The site on this KTSC domain-containing protein from Salsuginibacillus posed a mixed chemical problem. A binder had to cover the nonpolar side chains of target Met29, Leu59 and Tyr63 while accommodating the acids Glu44 and Asp64 and the exposed loop backbone around Ser65.

Target sequence: MNQNYEPMGSSQIQEVKYDKRTRTLYVKMKNGKTYIHYDVPELEHVSLQSNSEQENYYLTHIYDSYRMRTIEP

Starting antibody Fv: VH: EVQLVESGGGLVQPGGSLRLSCAASGFTFSVIIDHWVRQAPGKGLEWVAYINNYSGEAYYADSVKGRFTISADTSKNTAYLQMNSLRAEDTAVYYCARTVYTLDDDPQIHVYWGQGTLVTVSS VL: DIQMTQSPSSLSASVGDRVTITCRASQSISWALAWYQQKPGKAPKLLIYSADTLASGVPSRFSGSRSGTDFTLTISSLQPEDFATYYCQQRWRYSPYTFGQGTKVEIK

Here is the predicted structure of the unmutated complex.
């Protein structure tokens, strides 16, 4: 399932996956819910990966800025 | 429960300075952005500044850039707006607002607002 | 700065009417748009974020939509408590969080 997910250094985010072909960001939460963000530039994903406060970066730069859908556990 | 209380408003002459404070209470949050938003009498909302409380990253409206400084003291759960070189067009009710991200069982964003504090810049 | 052009500036409507308010961004903001309600003498209240996501506790008669840089707030059946001024706000990172000019919704 999550073979390309990258662990986040945050207390609430379990893993992050980015599909370069579809420009889709998948954010898996520790509670089992997955947020899906569409049309996310690859550079945004790189910035998320490299940020020292990754949960803060996600919430303040991505969460309410890109089209979002959720998958319940 | 989160409450925000502004203080520090008042009457000041053009060219003067004021420091606004926004004291927050009821804190259970991990990610917070503090904002200042103003509303001139009878006018619409104008965003002034925000600060990310963890990174210290701050942004300003062009109308206040170089004159206003937003800051936060996380140990006191308080945000500040230092206003220098005040002009008549800065006259407004100043609201502090806080964006809080919740990621638990029901993740969402919340925006909390204070009651506003009046700043009047007049000779 | 990103300009938000909100229309109309005011409208009159009856209870039960469908009300539509629009905002246009001067450049792409993706989905980073919020809608607020403000009643006289009160601080604003968040209604919608991410263009179409309803904030906690907001009645389902409120909805938002996006078409490119055009954003719409819809109230499907206006209630007495909905008479207020509505603002859009772009929340695009790396830029100021600009408000639209506001739309006053009045009882006909």
């Amino acid at each position: 399932m999550n073979q390309n997910y990258e662990p986040m250094g945050s207390s609430q985010i379990q893993e992050v996956k980015y599909d370069k072909r579809t420009r889709t960001l998948y954010v898996k939460m520790k509670n089992g819910k997955t947020y899906i963000h569409y049309d996310v530039p690859e550079l945004e994903h790189v910035s998320l990966q490299s940020n020292s406060e990754q949960e803060n970066y996600y919430l303040t730069h991505i969460y309410d800025s890109y089209r979002m859908r959720t998958i319940e556990p | 429960e989160v409450q925000l209380v502004e203080s520090g408003g008042g009457l000041v002459q053009p060219g003067g300075s004021l420091r606004l404070s926004c004291a927050a209470s009821g804190f259970t949050f991990s990610v917070i952005i503090d904002h200042w938003v103003r509303q001139a009498p009878g006018k619409g909302l104008e965003w002034v500044a925000y600060i990310n409380n963890y990174s210290g990253e701050a942004y300003y409206a062009d109308s206040v850039k170089g004159r206003f400084t937003i800051s936060a003291d996380t140990s006191k759960n308080t945000a500040y707006l230092q206003m220098n070189s005040l002009r008549a067009e800065d006259t407004a009710v100043y609201y502090c607002a806080r964006t809080v991200y919740t990621l638990d069982d029901d993740p969402q964003i919340h925006v909390y607002w204070g009651q506003g504090t009046l700043v009047t810049v007049s000779s | 700065d990103i300009q938000m052009t909100q229309s109309p500036s005011s409208l009159s409507a009856s209870v039960g009417d469908r009300v539509t308010i629009t905002c246009r961004a001067s450049q792409s903001i993706s989905w980073a748009l919020a809608w607020y309600q403000q009643k006289p003498g009160k601080a604003p209240k968040l209604l919608i974020y991410s263009a179409d996501t309803l904030a906690s506790g907001v009645p389902s008669r409120f909805s938002g939509s996006r078409s490119g840089t055009d954003f719409t707030l819809t109230i499907s059946s206006l209630q007495p408590e909905d008479f207020a001024t509505y603002y859009c706000q772009q929340r695009w990172r790396y830029s100021p969080y600009t408000f639209g000019q506001g739309t006053k919704v009045e009882i006909k």

Residues were numbered sequentially along each chain; antibody residues are marked heavy or light. All structures and outcomes were computed rather than measured, with effects judged by comparing the scores of predicted interfaces. Each candidate was made from, and compared with, the reference: the best design so far, initially the starting Fv.

## Candidate 1

Swapping light tryptophan 92 to glutamine in CDR-L3 lowered predicted affinity. The indole had rested against target Ser65 and Tyr66, whereas glutamine found no lasting partner. Lost aromatic surface probably outweighed a new salt bridge between heavy Asp106 and target Lys33.

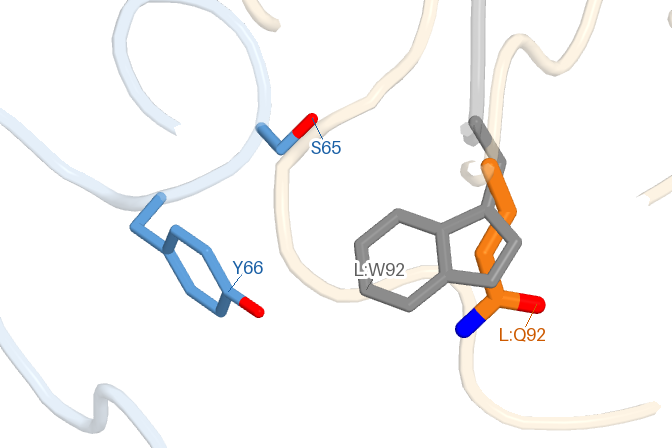
Light tryptophan 92 (gray) to glutamine (orange), with target Ser65 and Tyr66 (blue). Dashes in these pictures mark polar contacts in a single prediction; the description keeps to bonds found in a majority of the models.

## Candidate 2

With light serine 50 changed to aspartate in CDR-L2, the design was expected to be a much weaker binder. Serine had hydrogen-bonded to the backbone of target Asp64. The new complex could not be modelled reliably, so repulsion between the two acids was only a plausible explanation.

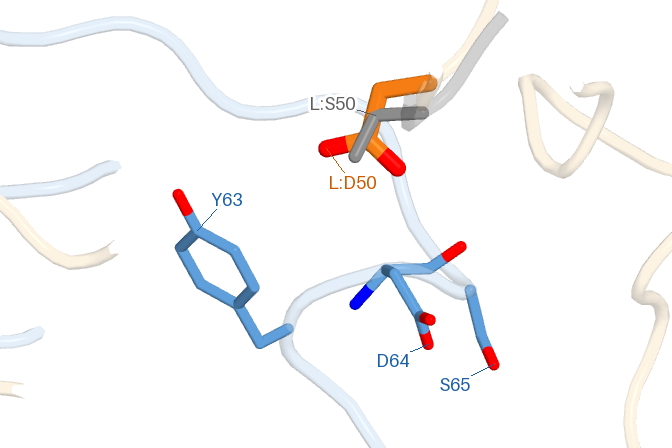
Light serine 50 to aspartate, with target Tyr63, Asp64 and Ser65.

## Candidate 3

Changing heavy glutamine 108 to serine in CDR-H3 left predicted affinity essentially unchanged. Both residues only grazed target Tyr63. The salt bridge from heavy Asp106 to target Lys33 appeared again, without evident benefit.

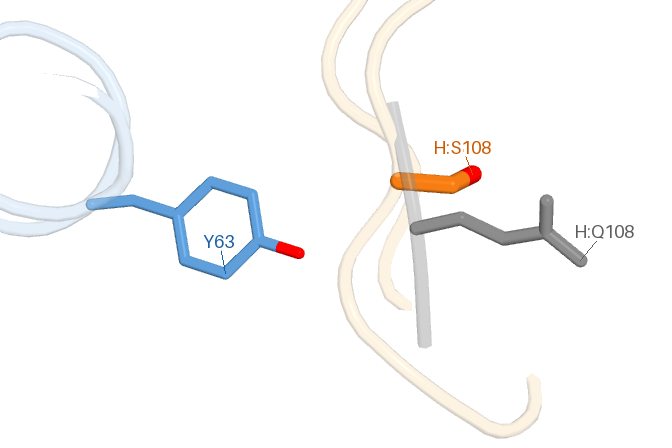
Heavy glutamine 108 to serine, beside target Tyr63.

## Candidate 4

Three light-chain swaps, isoleucine 29 to threonine and tryptophan 31 to valine in CDR-L1 and framework tyrosine 49 to asparagine, were together inferior by the score. Light Val31 kept the backbone hydrogen bond with target Ser65, and the other two positions stayed marginal, but light Ser50 lost its packing against target Asp64. Smaller side chains may have loosened the fit, though no single swap could be blamed.

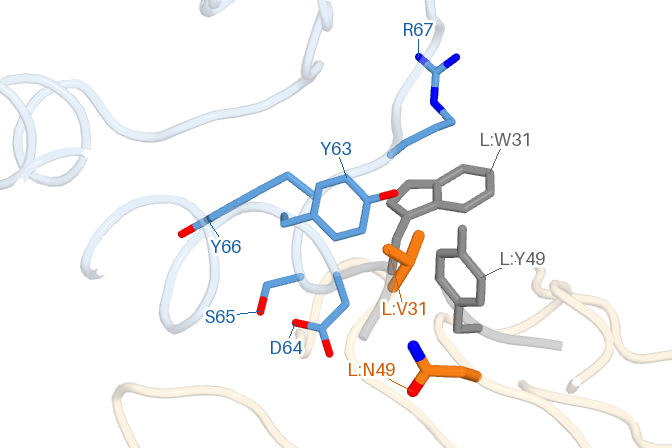
Light tryptophan 31 to valine and tyrosine 49 to asparagine, along target Tyr63 through Arg67.

## Candidate 5

Heavy tyrosine 54 to valine in CDR-H2, combined with light arginine 91 to phenylalanine and tyrosine 97 to asparagine in CDR-L3, scored about level with the reference. Light Phe91 replaced a salt bridge to target Asp64 with packing, and light position 97 remained unengaged. Heavy Val54 touched target Glu53 as well as Asn56. New polar links, from heavy Asn52 to target Thr60 and heavy Asp106 to target Lys33, may have offset the lost bridge.

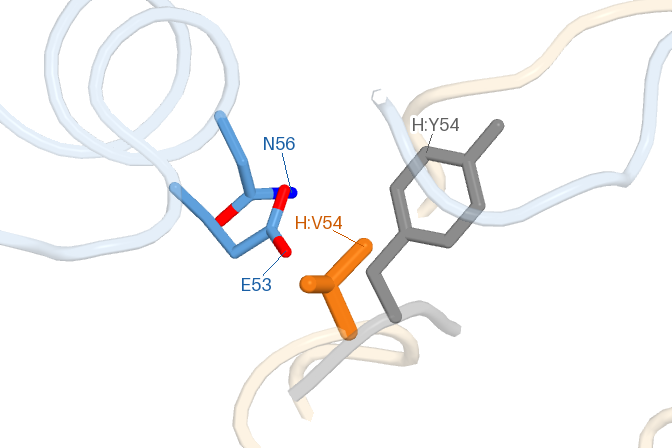
Heavy tyrosine 54 to valine, with target Glu53 and Asn56.

## Candidate 6

Predicted affinity held steady when heavy serine 30 was changed to asparagine in CDR-H1. Neither side chain engaged the target consistently.

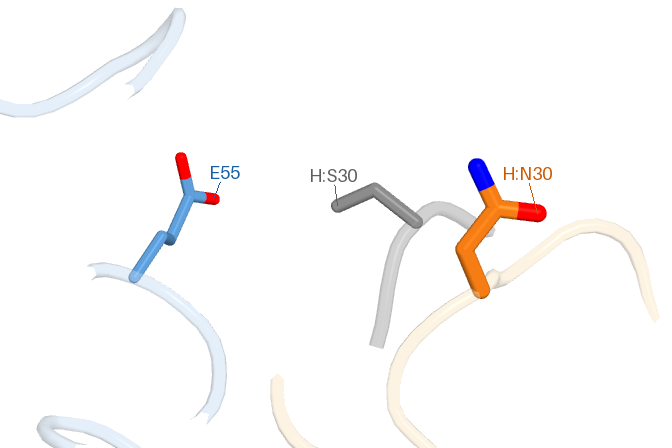
Heavy serine 30 to asparagine, with target Glu55.

## Candidate 7

The CDR-H2 swap of heavy tyrosine 54 to histidine was equivalent by the score. Histidine kept the contact with target Asn56, reached Tyr5 and hydrogen-bonded to Glu53. That bond may merely have replaced bonds to water.

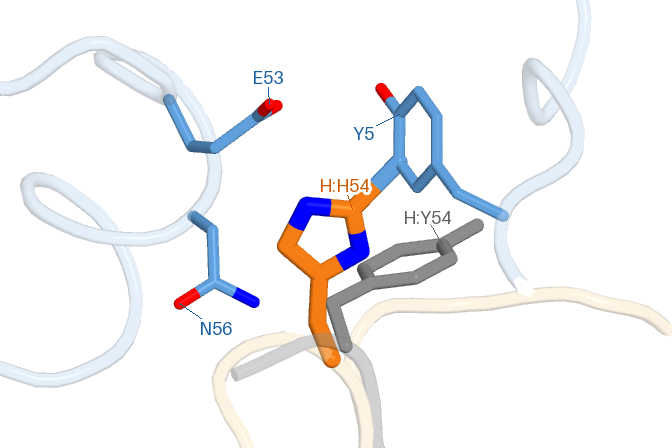
Heavy tyrosine 54 to histidine, with target Tyr5, Glu53 and Asn56.

## Candidate 8

Combining heavy isoleucine 33 to leucine (CDR-H1), heavy threonine 99 to isoleucine (CDR-H3) and light alanine 32 to glycine (CDR-L1) gave lower predicted affinity. Heavy Leu33 still met target Thr60, and heavy position 99 still had no stable contact. Glycine largely gave up alanine's packing against target Ser65, and light Tyr94 lost target His61. A missing methyl or looser loop could have contributed, but the swaps were not separated.

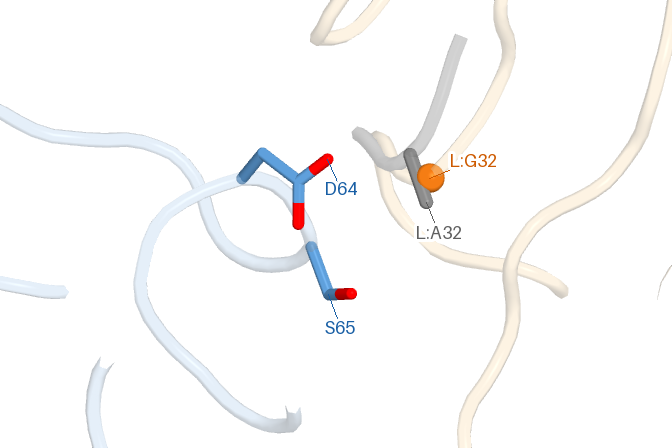
Light alanine 32 to glycine, with target Asp64 and Ser65.

## Candidate 9

Heavy glutamine 108 to lysine in CDR-H3 made no appreciable difference to predicted affinity. Like glutamine and serine, lysine only brushed target Tyr63, suggesting a tolerant position. The starting Fv remained the reference.

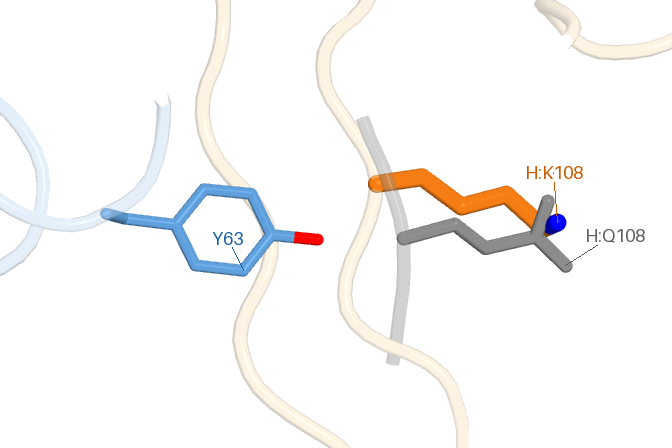
Heavy glutamine 108 to lysine, beside target Tyr63.

## Candidate 10

Light tryptophan 31 to tyrosine (CDR-L1) with light arginine 93 to serine (CDR-L3) was superior by the score, and both swaps entered the reference. Tyrosine preserved the backbone bond to target Ser65 and the packing against Tyr66 and Arg67. Serine still touched target His61 but surrendered arginine's salt bridge to Glu44 and hydrogen bond to Tyr66. Light Tyr94 now hydrogen-bonded to target Glu44, perhaps using the vacated space. Neither swap could be credited alone.

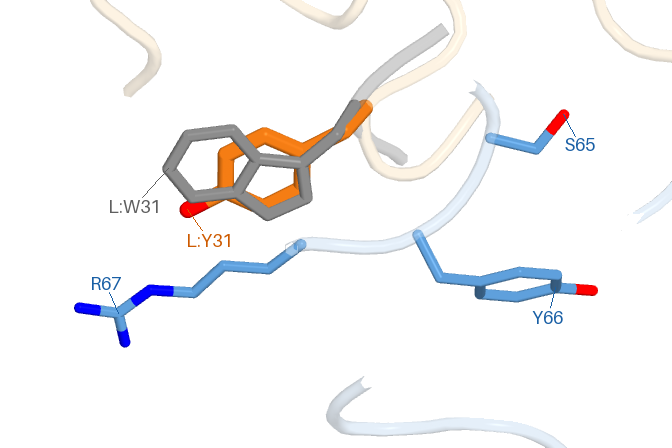
Light tryptophan 31 to tyrosine, with target Ser65, Tyr66 and Arg67.

## Candidate 11

After swaps of heavy asparagine 52 to serine (CDR-H2) and light serine 50 to phenylalanine (CDR-L2), predicted affinity was far lower. Their respective hydrogen bonds to target Asn56 and the Asp64 backbone disappeared. Phenylalanine spread across target Asp64 through Met68, and the antibody shifted, rearranging heavy-chain contacts. The ring may have been too bulky, although either swap could have contributed.

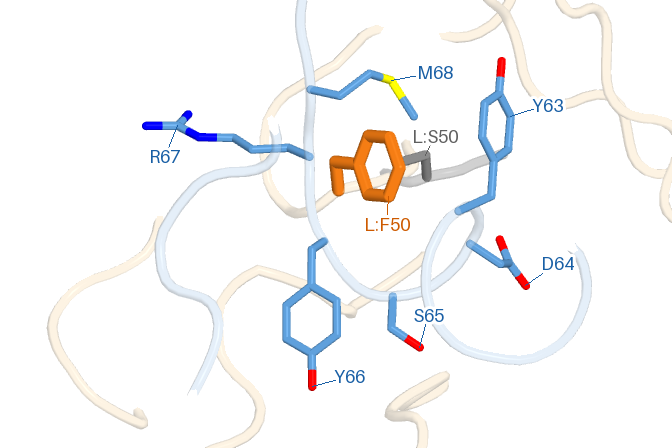
Light serine 50 to phenylalanine, along target Tyr63 through Met68.

## Candidate 12

Light serine 30 to threonine in CDR-L1 was markedly inferior by the score. Both residues hydrogen-bonded to the backbone of target Ser65 and lay against Tyr66, so the contacts did not explain the cost of one added methyl group.

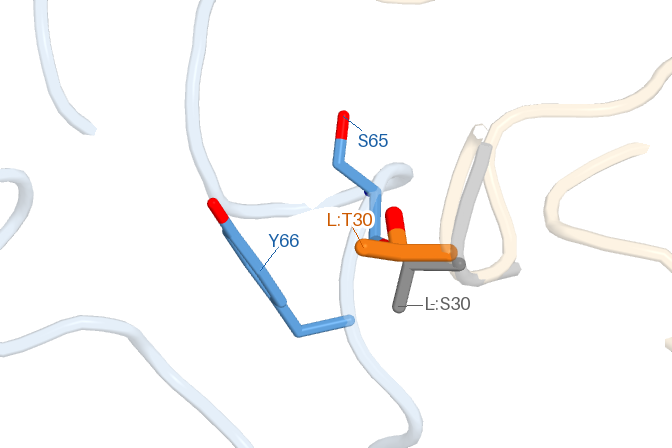
Light serine 30 to threonine, with target Ser65 and Tyr66.

## Candidate 13

With heavy leucine 103 swapped to phenylalanine in CDR-H3, the design was expected to bind about equally well. The ring kept target Met29, Glu55 and Leu59, while exchanging Tyr35 and Tyr63 for Gln12. Polar contacts elsewhere were both gained and lost, apparently in balance.

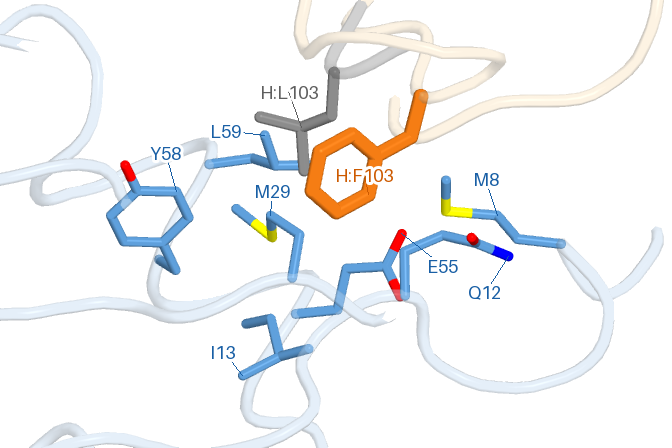
Heavy leucine 103 to phenylalanine, with target Gln12, Met29, Glu55 and Leu59.

## Candidate 14

Changing light tyrosine 31 to phenylalanine in CDR-L1 gave similar predicted affinity. Contacts with target Ser65, Tyr66 and Arg67 persisted, implying that the hydroxyl was dispensable. The reference kept tyrosine.

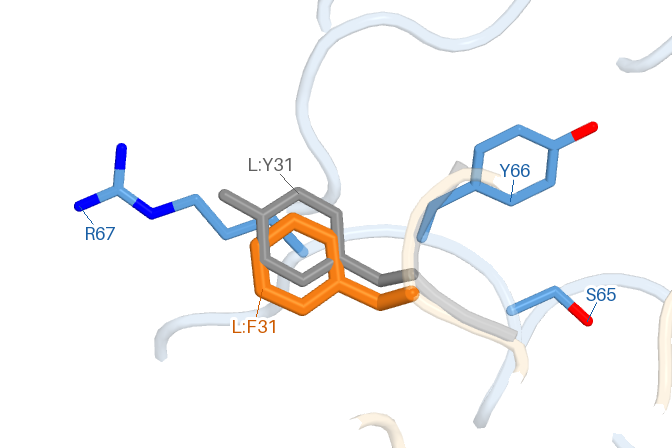
Light tyrosine 31 to phenylalanine, with target Ser65, Tyr66 and Arg67.

## Candidate 15

Heavy proline 107 to isoleucine in CDR-H3 raised predicted affinity and was carried forward. Isoleucine retained proline's contacts with target Tyr35 and Tyr63, reached Leu59 and added a backbone hydrogen bond to Tyr35. Its branched side chain and freer backbone, with an amide hydrogen that proline lacks, probably suited this patch. Nearby, heavy Leu103 exchanged target Met29 for Gln12, and heavy Asp106 paired with target Lys33 but approached the like-charged Glu72.

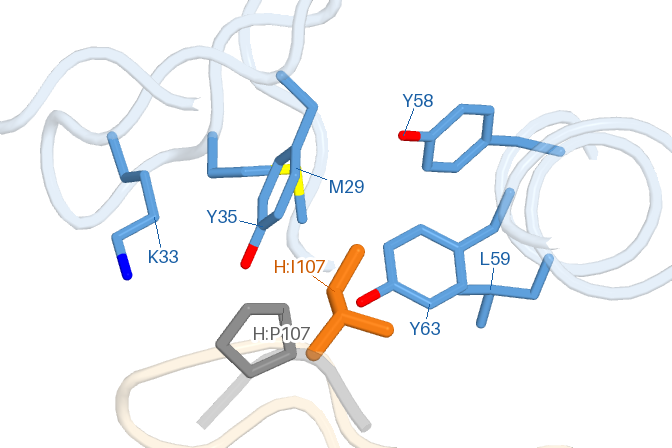
Heavy proline 107 to isoleucine, with target Tyr35, Leu59 and Tyr63.

## Candidate 16

Three CDR-H3 swaps, heavy leucine 103 to isoleucine, aspartate 106 to serine and isoleucine 109 to tyrosine, gave a design expected to be a stronger binder, which became the reference. Heavy Ile103 recovered target Met29. Heavy Ser106 still touched target Lys33, shedding both the salt bridge and the likely repulsion from Glu72. Heavy Tyr109 kept the packing against target Tyr63 and Asp64 and added a hydrogen bond to the latter. Heavy Tyr101 gained bonds to target Asp64 and the Leu59 backbone, while heavy Ile107 lost its bond to target Tyr63. Better polar matching may explain the gain, which belonged to the swaps jointly.

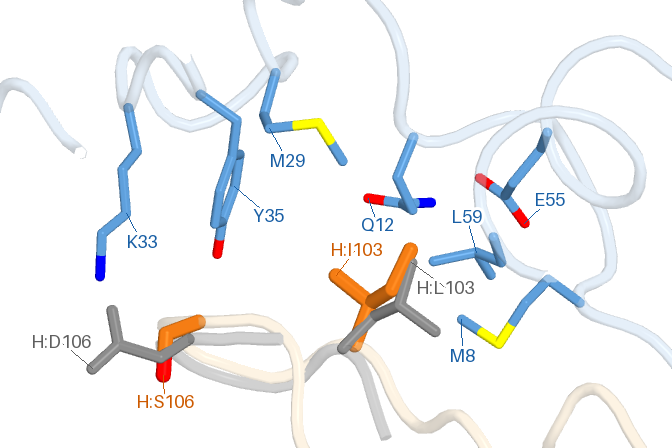
Heavy leucine 103 to isoleucine and aspartate 106 to serine, with target Gln12, Met29, Lys33, Glu55 and Leu59.

## The resulting design

Candidate 16 was the best overall, far superior to the start by the score, and its interface was predicted with confidence. It carried light Tyr31 and Ser93 and heavy Ile103, Ser106, Ile107 and Tyr109.

Final sequence: VH: EVQLVESGGGLVQPGGSLRLSCAASGFTFSVIIDHWVRQAPGKGLEWVAYINNYSGEAYYADSVKGRFTISADTSKNTAYLQMNSLRAEDTAVYYCARTVYTIDDSIQYHVYWGQGTLVTVSS VL: DIQMTQSPSSLSASVGDRVTITCRASQSISYALAWYQQKPGKAPKLLIYSADTLASGVPSRFSGSRSGTDFTLTISSLQPEDFATYYCQQRWSYSPYTFGQGTKVEIK

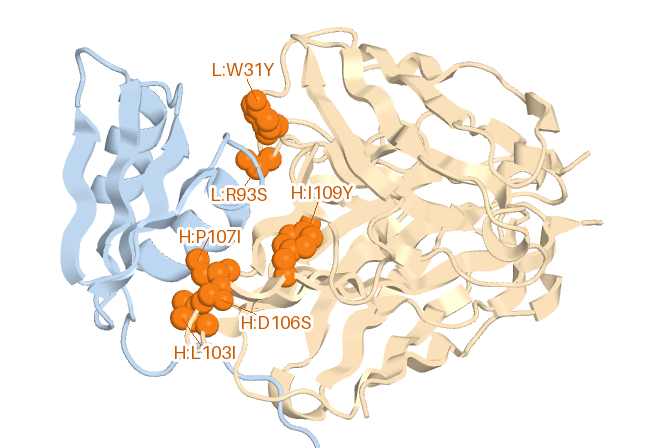
The final complex, with the target pale blue, the binder pale orange and side chains that differ from the start as orange spheres.

## What the target wanted

Over target Met29, Tyr35, Leu59 and Tyr63, the predictions favored nonpolar CDR-H3 side chains: isoleucine rather than proline at heavy 107, the only gain traced to one swap, and a sizeable hydrophobe at heavy 103. Heavy Tyr101 and Tyr109 supplied hydrogen bonds to target Asp64, although heavy Tyr109 and the neutral Ser106 were supported only in combination.

Along target Asp64 through Arg67, the predictions favored serines at light 30 and 50 to bond with the backbone, an aromatic ring at light 31 and tryptophan at light 92. Light Ser93, introduced with light Tyr31, accompanied a bond from light Tyr94 to target Glu44. Heavy 30, 54 and 108 tolerated the swaps tried, and extra contacts or salt bridges did not reliably raise predicted affinity. The clearest choices to avoid were aspartate at light 50, threonine at light 30 and glutamine at light 92; combined swaps also cast doubt on phenylalanine at light 50, valine at light 31 and glycine at light 32.